# Reshaping a minibinder interface against YybR

The starting design is a helical minibinder of 77 residues that lies against the putative bacterial HTH-type transcriptional regulator YybR.

Target sequence: MNKDNYCPLNYTMNLIGTKWKPLILFHLLDGPLRSGLLQKKITGISNKMFTQTVRELEKDGLISRKVFAVVPPKVEYKLSLRGISLEGVLRSMDEWGLQDNQTEKKVH

Starting design: DEEDEDFDYEDIIEFLLNLVDDETLERLPPDIREKYIAFVERLFAGEELSEEEKAKEEIELREIRKEVRRIKKELAQ

Modelled complex:
Amino acid sequence: MNKDNYCPLNYTMNLIGTKWKPLILFHLLDGPLRSGLLQKKITGISNKMFTQTVRELEKDGLISRKVFAVVPPKVEYKLSLRGISLEGVLRSMDEWGLQDNQTEKKVH
Amino acid sequence: DEEDEDFDYEDIIEFLLNLVDDETLERLPPDIREKYIAFVERLFAGEELSEEEKAKEEIELREIRKEVRRIKKELAQ
């Protein structure tokens, strides 16, 4: 690792730096959600992006999956401990968005 | 929704695991529903498939996904 160019934010962005990852993590802050409901909470996410994103988040240990062995399978996602550690980051992103959006509307 | 050809084998499995509910299952054509149930039973049994078996399964799974996608579109209207 080149210490002179080290940027911890780059590490964070490599982990959660897509549109969908922070959104999925944010909606799991209040507890576990069934996969279908989780998808519905994220406006505009395609089936492909949803399935790929939860797969990546699980691979990186940010969420865990509970699968109920019935037909059709019932799948529930929740934050792992690592995922929970991002709570402050995710809430700060949400708060900044709220404040900035209100400022932009007042200027217009 | 995205086109079926953008999904690889693992993507299709994840789609069918996460995004099929009871109403969708009930609306599937009977032959497709039977294939879906067989797939789920294989998945829970933990069977390892050869590459040739995966290729055969992928063909069936793509057929199932097309029908699931059609039904989900109908239900969203």
């Amino acid at each position: 690792m080149n210490k002179d160019n080290y940027c911890p934010l780059n590490y964070t962005m490599n982990l959660i730096g897509t549109k969908w990852k922070p959104l999925i993590l944010f909606h799991l802050l209040d507890g576990p959600l069934r996969s279908g409901l989780l998808q519905k909470k994220i406006t505009g996410i395609s089936n492909k992006m949803f399935t790929q994103t939860v797969r990546e988040l699980e691979k990186d240990g940010l969420i865990s999956r509970k699968v109920f062995a019935v037909v059709p399978p019932k799948v529930e996602y929740k934050l792992s401990l690592r995922g929970i550690s991002l709570e402050g980051v995710l809430r700060s992103m949400d708060e900044w968005g709220l404040q900035d959006n209100q400022t932009e509307k007042k200027v217009h | 929704d995205e086109e079926d050809e953008d999904f690889d084998y693992e993507d299709i499995i994840e789609f069918l695991l996460n995004l099929v509910d009871d109403e969708t299952l009930e609306r599937l054509p009977p032959d497709i529903r039977e294939k879906y149930i067989a797939f789920v039973e294989r998945l829970f049994a933990g069977e390892e498939l050869s590459e040739e078996e995966k290729a055969k399964e992928e063909i069936e799974l793509r057929e199932i996904r097309k029908e699931v996608r059609r039904i989900k579109k109908e239900l969203a209207q």

The binder's first helix and flanking loops run along a helical face of the target that includes N47, K48, Q52 and R55, and reach its strand residues R65, V75 and Y77. The second and third helices meet the target's largely nonpolar loop from A69 to P73. All structures and effects on binding are computed, not measured, and may be mistaken.

## The first helix and its surroundings

The first candidate combines E to N at position 2, E to H at position 14 and V to D at position 20. E2 has no stable partner, E14 forms a salt bridge with target R65, and V20 rests on target P72. The set is predicted to impair binding severely. No reliable bound structure emerges, so the cause cannot be assigned.

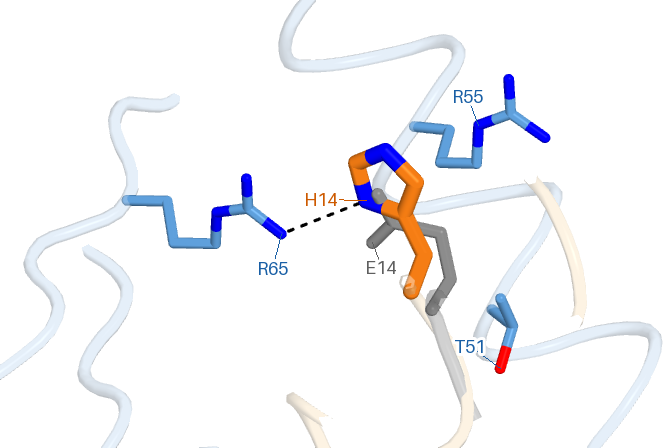
E to H at position 14, with the old side chain gray, the new one orange and target T51, R55 and R65 blue. The close-ups each come from a single predicted structure, whose polar contacts are dashed; only those that persist from model to model count as bonds in the text.

Next come D to L at position 11, L to H at position 19 and F to W at position 44. D11 bonds with target Q52 and R55, L19 meets target Q39, N47 and F50, and F44 covers the target loop. This is a much poorer predicted binder. L11 shifts to target K48 and T51 and H19 makes little contact, although W44 hydrogen bonds to the backbone of target V70. Their individual effects cannot be separated.

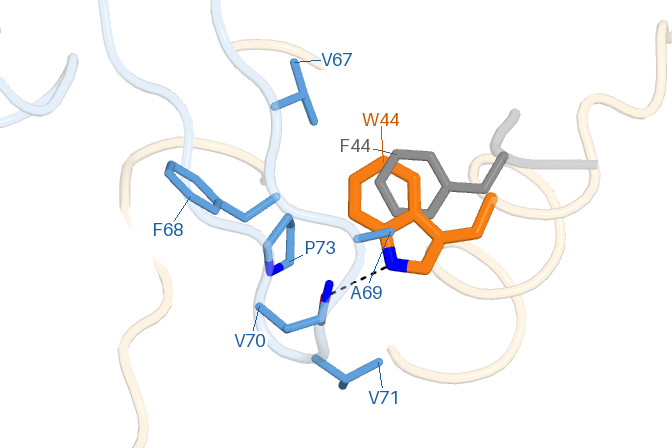
F to W at position 44, beside target V67, A69, V70 and P73.

Mutating E to M at position 14 replaces the partner of target R65 with an uncharged side chain. Predicted binding is essentially unchanged. M14 lies against target R55 and R65, suggesting that packing can substitute for the salt bridge.

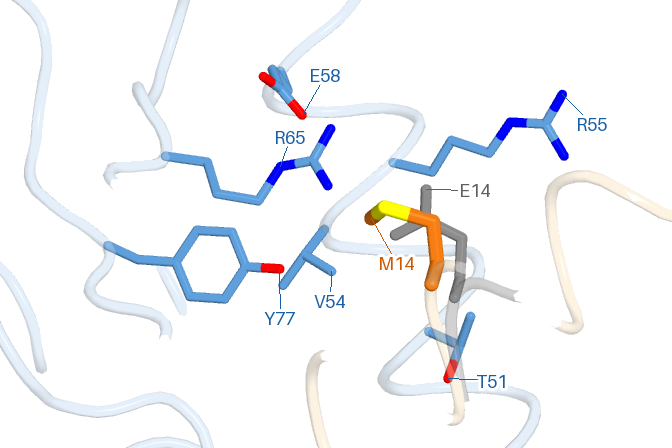
E to M at position 14, beside target R55 and R65.

Another candidate carries F to L at position 15, N to S at position 18 and Y to W at position 36. F15 touches target N47, N18 hydrogen bonds to target S35 and Y77, and binder Y36 meets target P72. Together the mutations are predicted to weaken binding greatly, leaving no dependable pose to explain why.

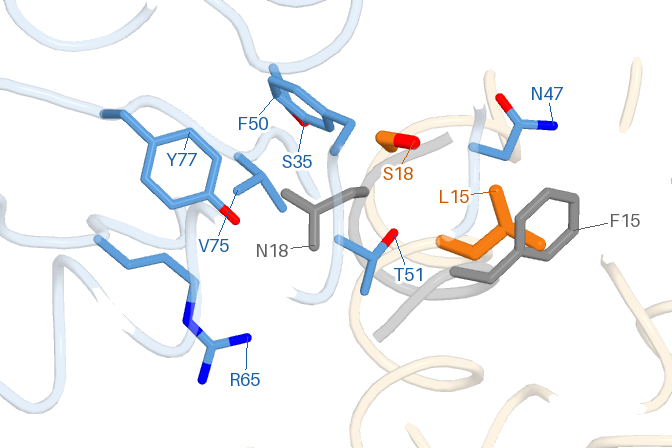
N to S at position 18 and F to L at position 15, near target S35, N47 and Y77.

D to N at position 11 neutralizes the aspartate that pairs with target R55 and hydrogen bonds to target Q52. The mutation is predicted to impair binding. N11 hydrogen bonds to the arginine, but probably offers too little in exchange for the salt bridge.

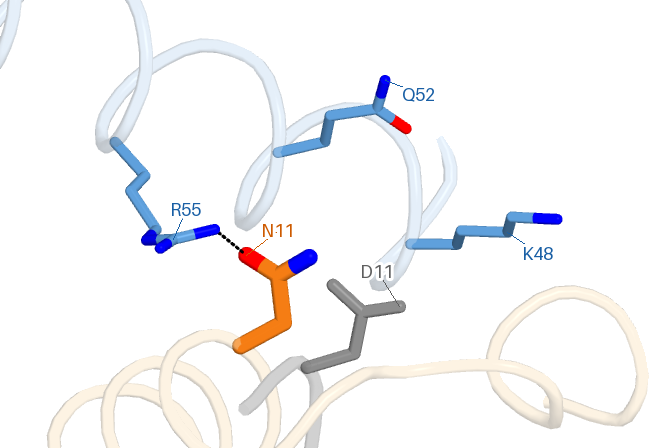
D to N at position 11, with target K48, Q52 and R55.

F to T at position 15 exchanges the ring resting on target N47 for a small polar group. The result is a poorer predicted binder. T15 only grazes target T51, and binder D11 and N18 each lose a hydrogen bond, so the ring may help seat this helix.

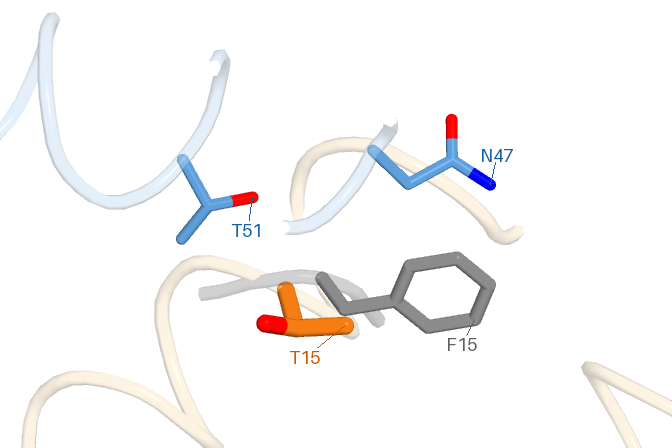
F to T at position 15, near target N47 and T51.

Binder E10 lies against target R55, and E to R at position 10 reverses its charge. This is predicted to weaken binding. R10 stays beside the target arginine, making repulsion the likely cause.

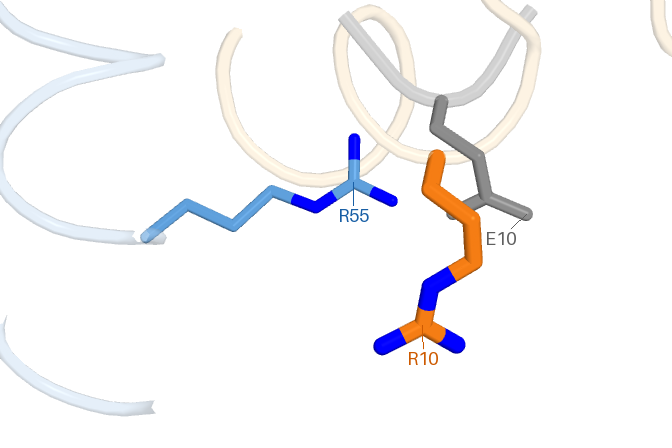
E to R at position 10, beside target R55.

## The target loop and the end of the first helix

In the second helix, D to E at position 22 lengthens a residue that only skims target V71, P72 and K74. Predicted binding holds level. E22 reaches target P72 as binder V20 loses it, perhaps an even exchange.

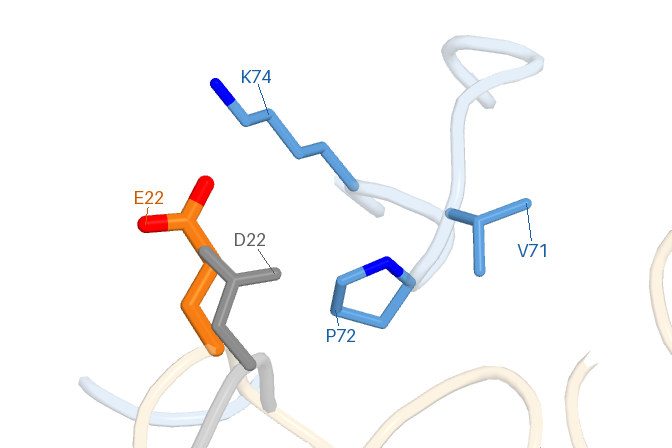
D to E at position 22, near target V71, P72 and K74.

N to Y at position 18 places a ring where asparagine nestles against target S35 and Y77. The candidate is a far poorer predicted binder. It cannot be placed reliably on the target, possibly because the site has no room for so bulky and rigid a group.

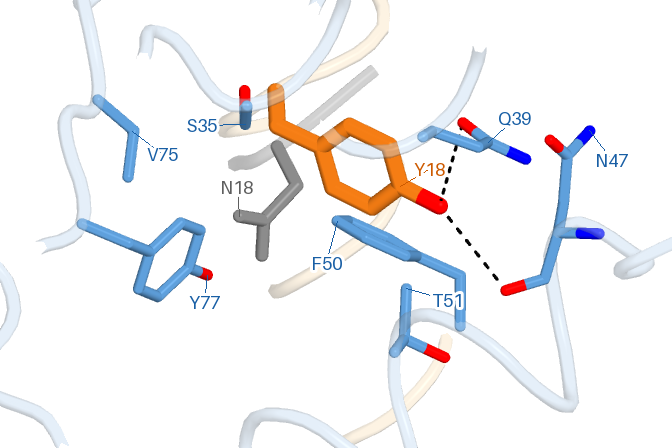
N to Y at position 18, among target S35, F50, V75 and Y77.

In the third helix, F to L at position 44 shrinks a side chain spanning target V67, A69, V70 and P73. The mutation is predicted to impair binding. Of these partners L44 retains only A69, and binder D11 and N18 lose hydrogen bonds, suggesting that this design depends on the ring to hold its position.

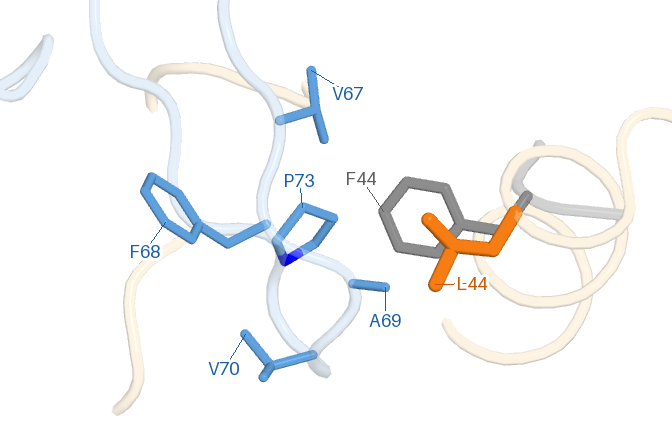
F to L at position 44, with target V67, A69, V70 and P73.

Just beyond the first helix, L to Y at position 19 alters the residue touching target Q39, N47 and F50. This is predicted to improve binding, and the candidate replaces the starting design as the running best. Y19 still lies against Q39 and N47 and adds a hydrogen bond to Q39. A ring with a polar tip plausibly suits these two target amides.

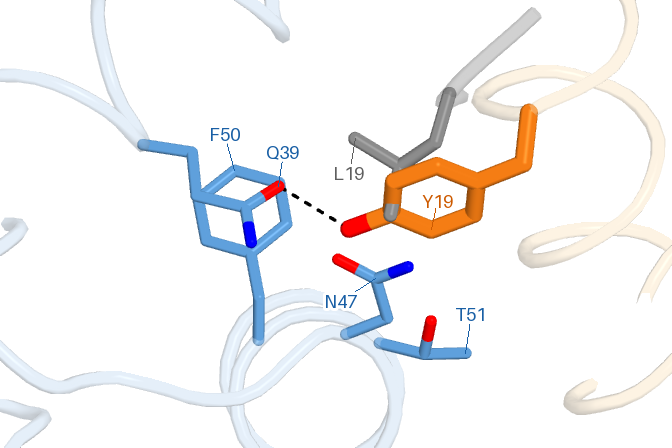
L to Y at position 19, beside target Q39, N47 and F50.

## The target's helical face and neighboring strands

The next candidate joins E to S at position 14, F to Y at position 15 and I to V at position 37. In the running best, E14 contacts target T51, V54, R55, R65 and Y77, while F15 brushes target N47 and T51, and I37 target V71. Predicted binding stays about the same. S14 hydrogen bonds to target R65, perhaps compensating for the lost salt bridge, and the other two positions remain peripheral.

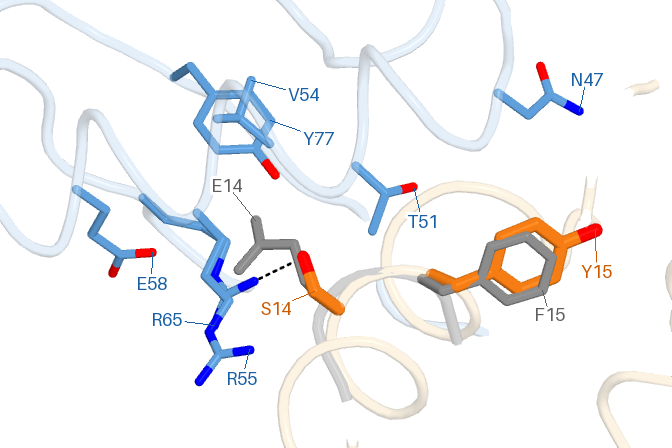
E to S at position 14 and F to Y at position 15, near target N47, T51 and R65.

D to Q at position 8, E to Y at position 10 and D to W at position 11 replace three acids. D8 is in marginal contact with target K59, whereas E10 and D11 engage target R55. The combination is predicted to weaken binding sharply. Q8 and Y10 find no lasting partner, W11 turns to target N47, K48 and T51, and binder D6 loses its salt bridge to K48. Both lost negative charge and added bulk may contribute.

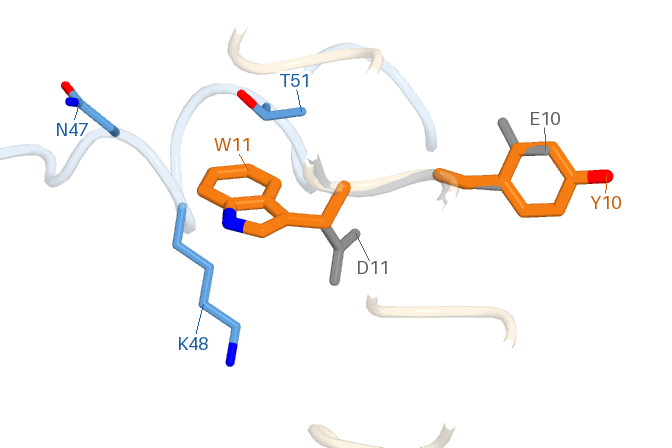
D to W at position 11 and E to Y at position 10, near target N47, K48 and T51, with the old binder laid onto the new pose.

Y to H at position 19 presents a smaller ring to the tyrosine's partners, target Q39 and N47. A poorer predicted binder results. H19 hydrogen bonds to both but no longer packs against Q39, suggesting that surface coverage matters more here than another hydrogen bond.

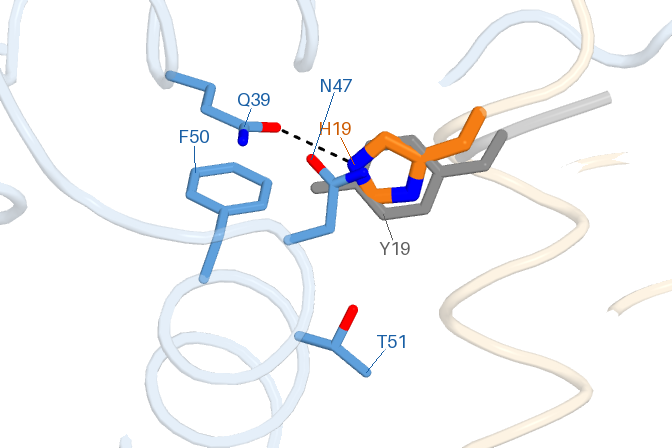
Y to H at position 19, beside target Q39 and N47.

E to I at position 14 removes an acid that pairs with target R65 but also sits near the negatively charged target E58. The mutation is predicted to strengthen binding and joins Y19 in the running best. I14 fits against target T51, R55 and R65, probably using the arginines' nonpolar stems while avoiding repulsion. Since methionine makes little difference in the starting design, shape or context may matter as well as charge.

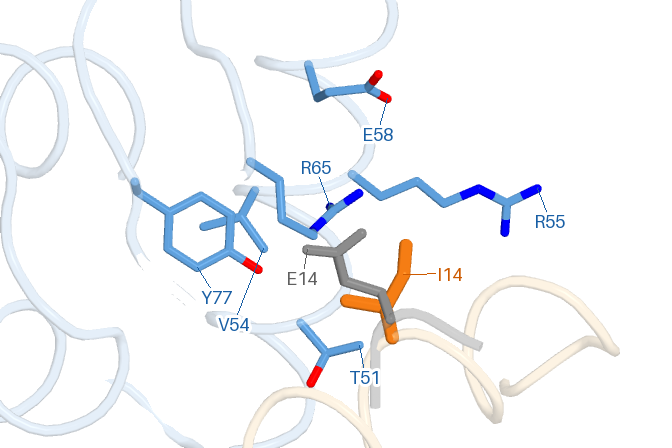
E to I at position 14, among target T51, R55, E58 and R65.

## Nonpolar contacts along the target loop

L to F at position 25 enlarges a second-helix residue that now scarcely reaches target V71 and P72. The candidate is a comparable predicted binder and is not retained. F25 settles against both, so added contact need not bring a gain.

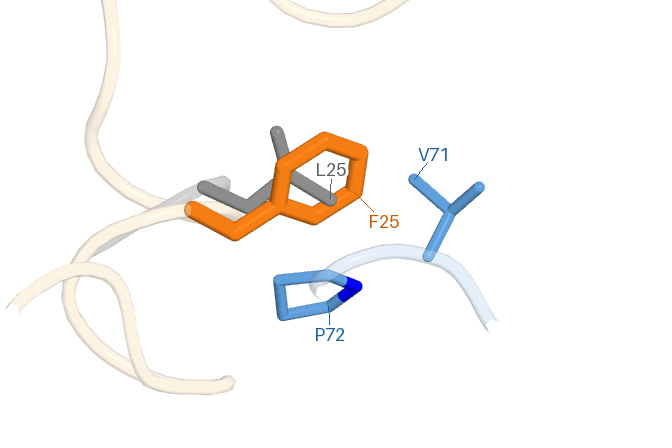
L to F at position 25, beside target V71 and P72.

F to L at position 44 returns, now alongside binder I14 and Y19, with the ring covering target A69, V70 and P73. Predicted binding is little changed, and the running best keeps F44. L44 again holds only target A69, but no contacts are lost elsewhere, perhaps because the first helix is now more securely seated.

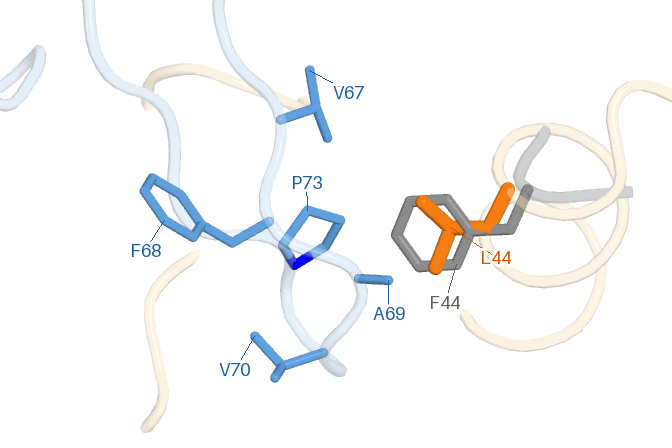
F to L at position 44, near target A69, V70 and P73.

## The surface around target T51 and Y77

A further candidate combines E to D at position 2, D to L at position 11 and N to Q at position 18. E2 grazes target K48, D11 pairs with target R55, and N18 hydrogen bonds to target Y77. This is a better predicted binder, and all three mutations enter the running best.

D2 has no stable partner, while L11 lies across target T51, Q52 and R55. Q18 reaches target S35, F50 and V75 and hydrogen bonds to target T51 and Y77. Glutamine's extra reach is a plausible source of the gain, though no candidate isolates it. Binder D8 and E10 form salt bridges with target R55, which may make the charge at position 11 dispensable.

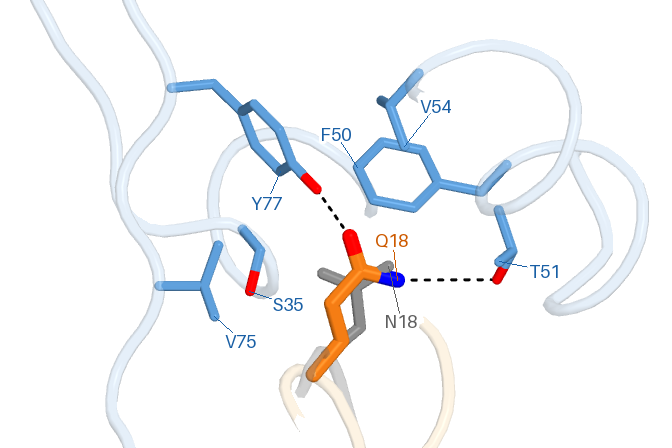
N to Q at position 18, among target S35, F50, T51, V75 and Y77.

I to V at position 14, Y to M at position 36 and V to R at position 40 affect both the first and third helices. I14 contacts target T51, R55 and R65, while binder Y36 and V40 rest on target P73. The set is predicted to impair binding greatly and yields no trustworthy pose. Placing a charge against the nonpolar loop could be responsible, as could reduced packing at the other positions.

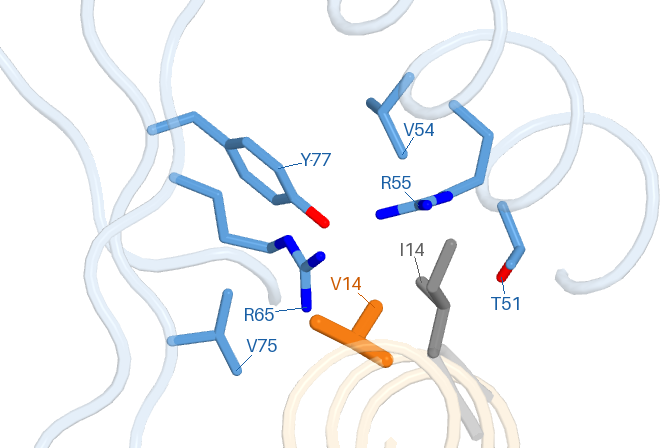
I to V at position 14, beside target T51, R55 and R65.

## The interface as a whole

The best design overall carries D2, L11, I14, Q18 and Y19, and is a far better predicted binder than the starting design, with a confidently modelled interface.

Final design: DDEDEDFDYELIIIFLLQYVDDETLERLPPDIREKYIAFVERLFAGEELSEEEKAKEEIELREIRKEVRRIKKELAQ

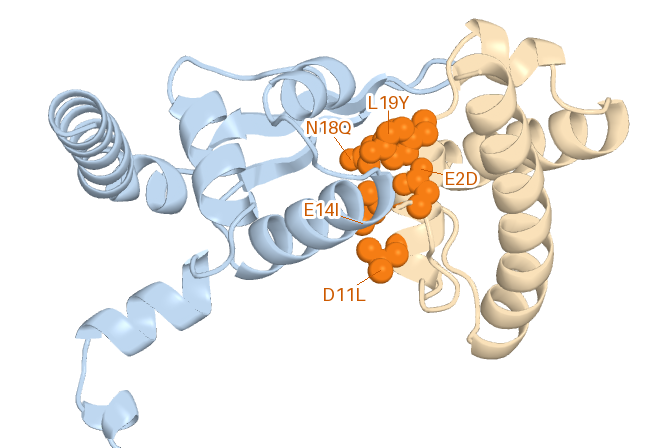
The final complex, with the target pale blue, the binder pale orange and side chains that differ from the start as orange spheres.

The predictions favor a first helix that presents nonpolar L11 and I14 to target T51 and R55. At its end they favor a flexible amide at position 18, reaching target T51 and Y77, and a tyrosine at position 19 against target Q39 and N47. Acids at binder positions 6, 8 and 10 complement target K48 and R55. Binder L17, V20, Y36, V40 and F44 supply nonpolar cover for the target loop, although leucine is tolerated at position 44 once I14 and Y19 are present.

The predictions disfavor a positive charge at position 10, asparagine at 11, threonine at 15, a bulky tyrosine at 18 and histidine at 19. Charged residues at positions 20 and 40 also warrant caution, although they appear only alongside other mutations.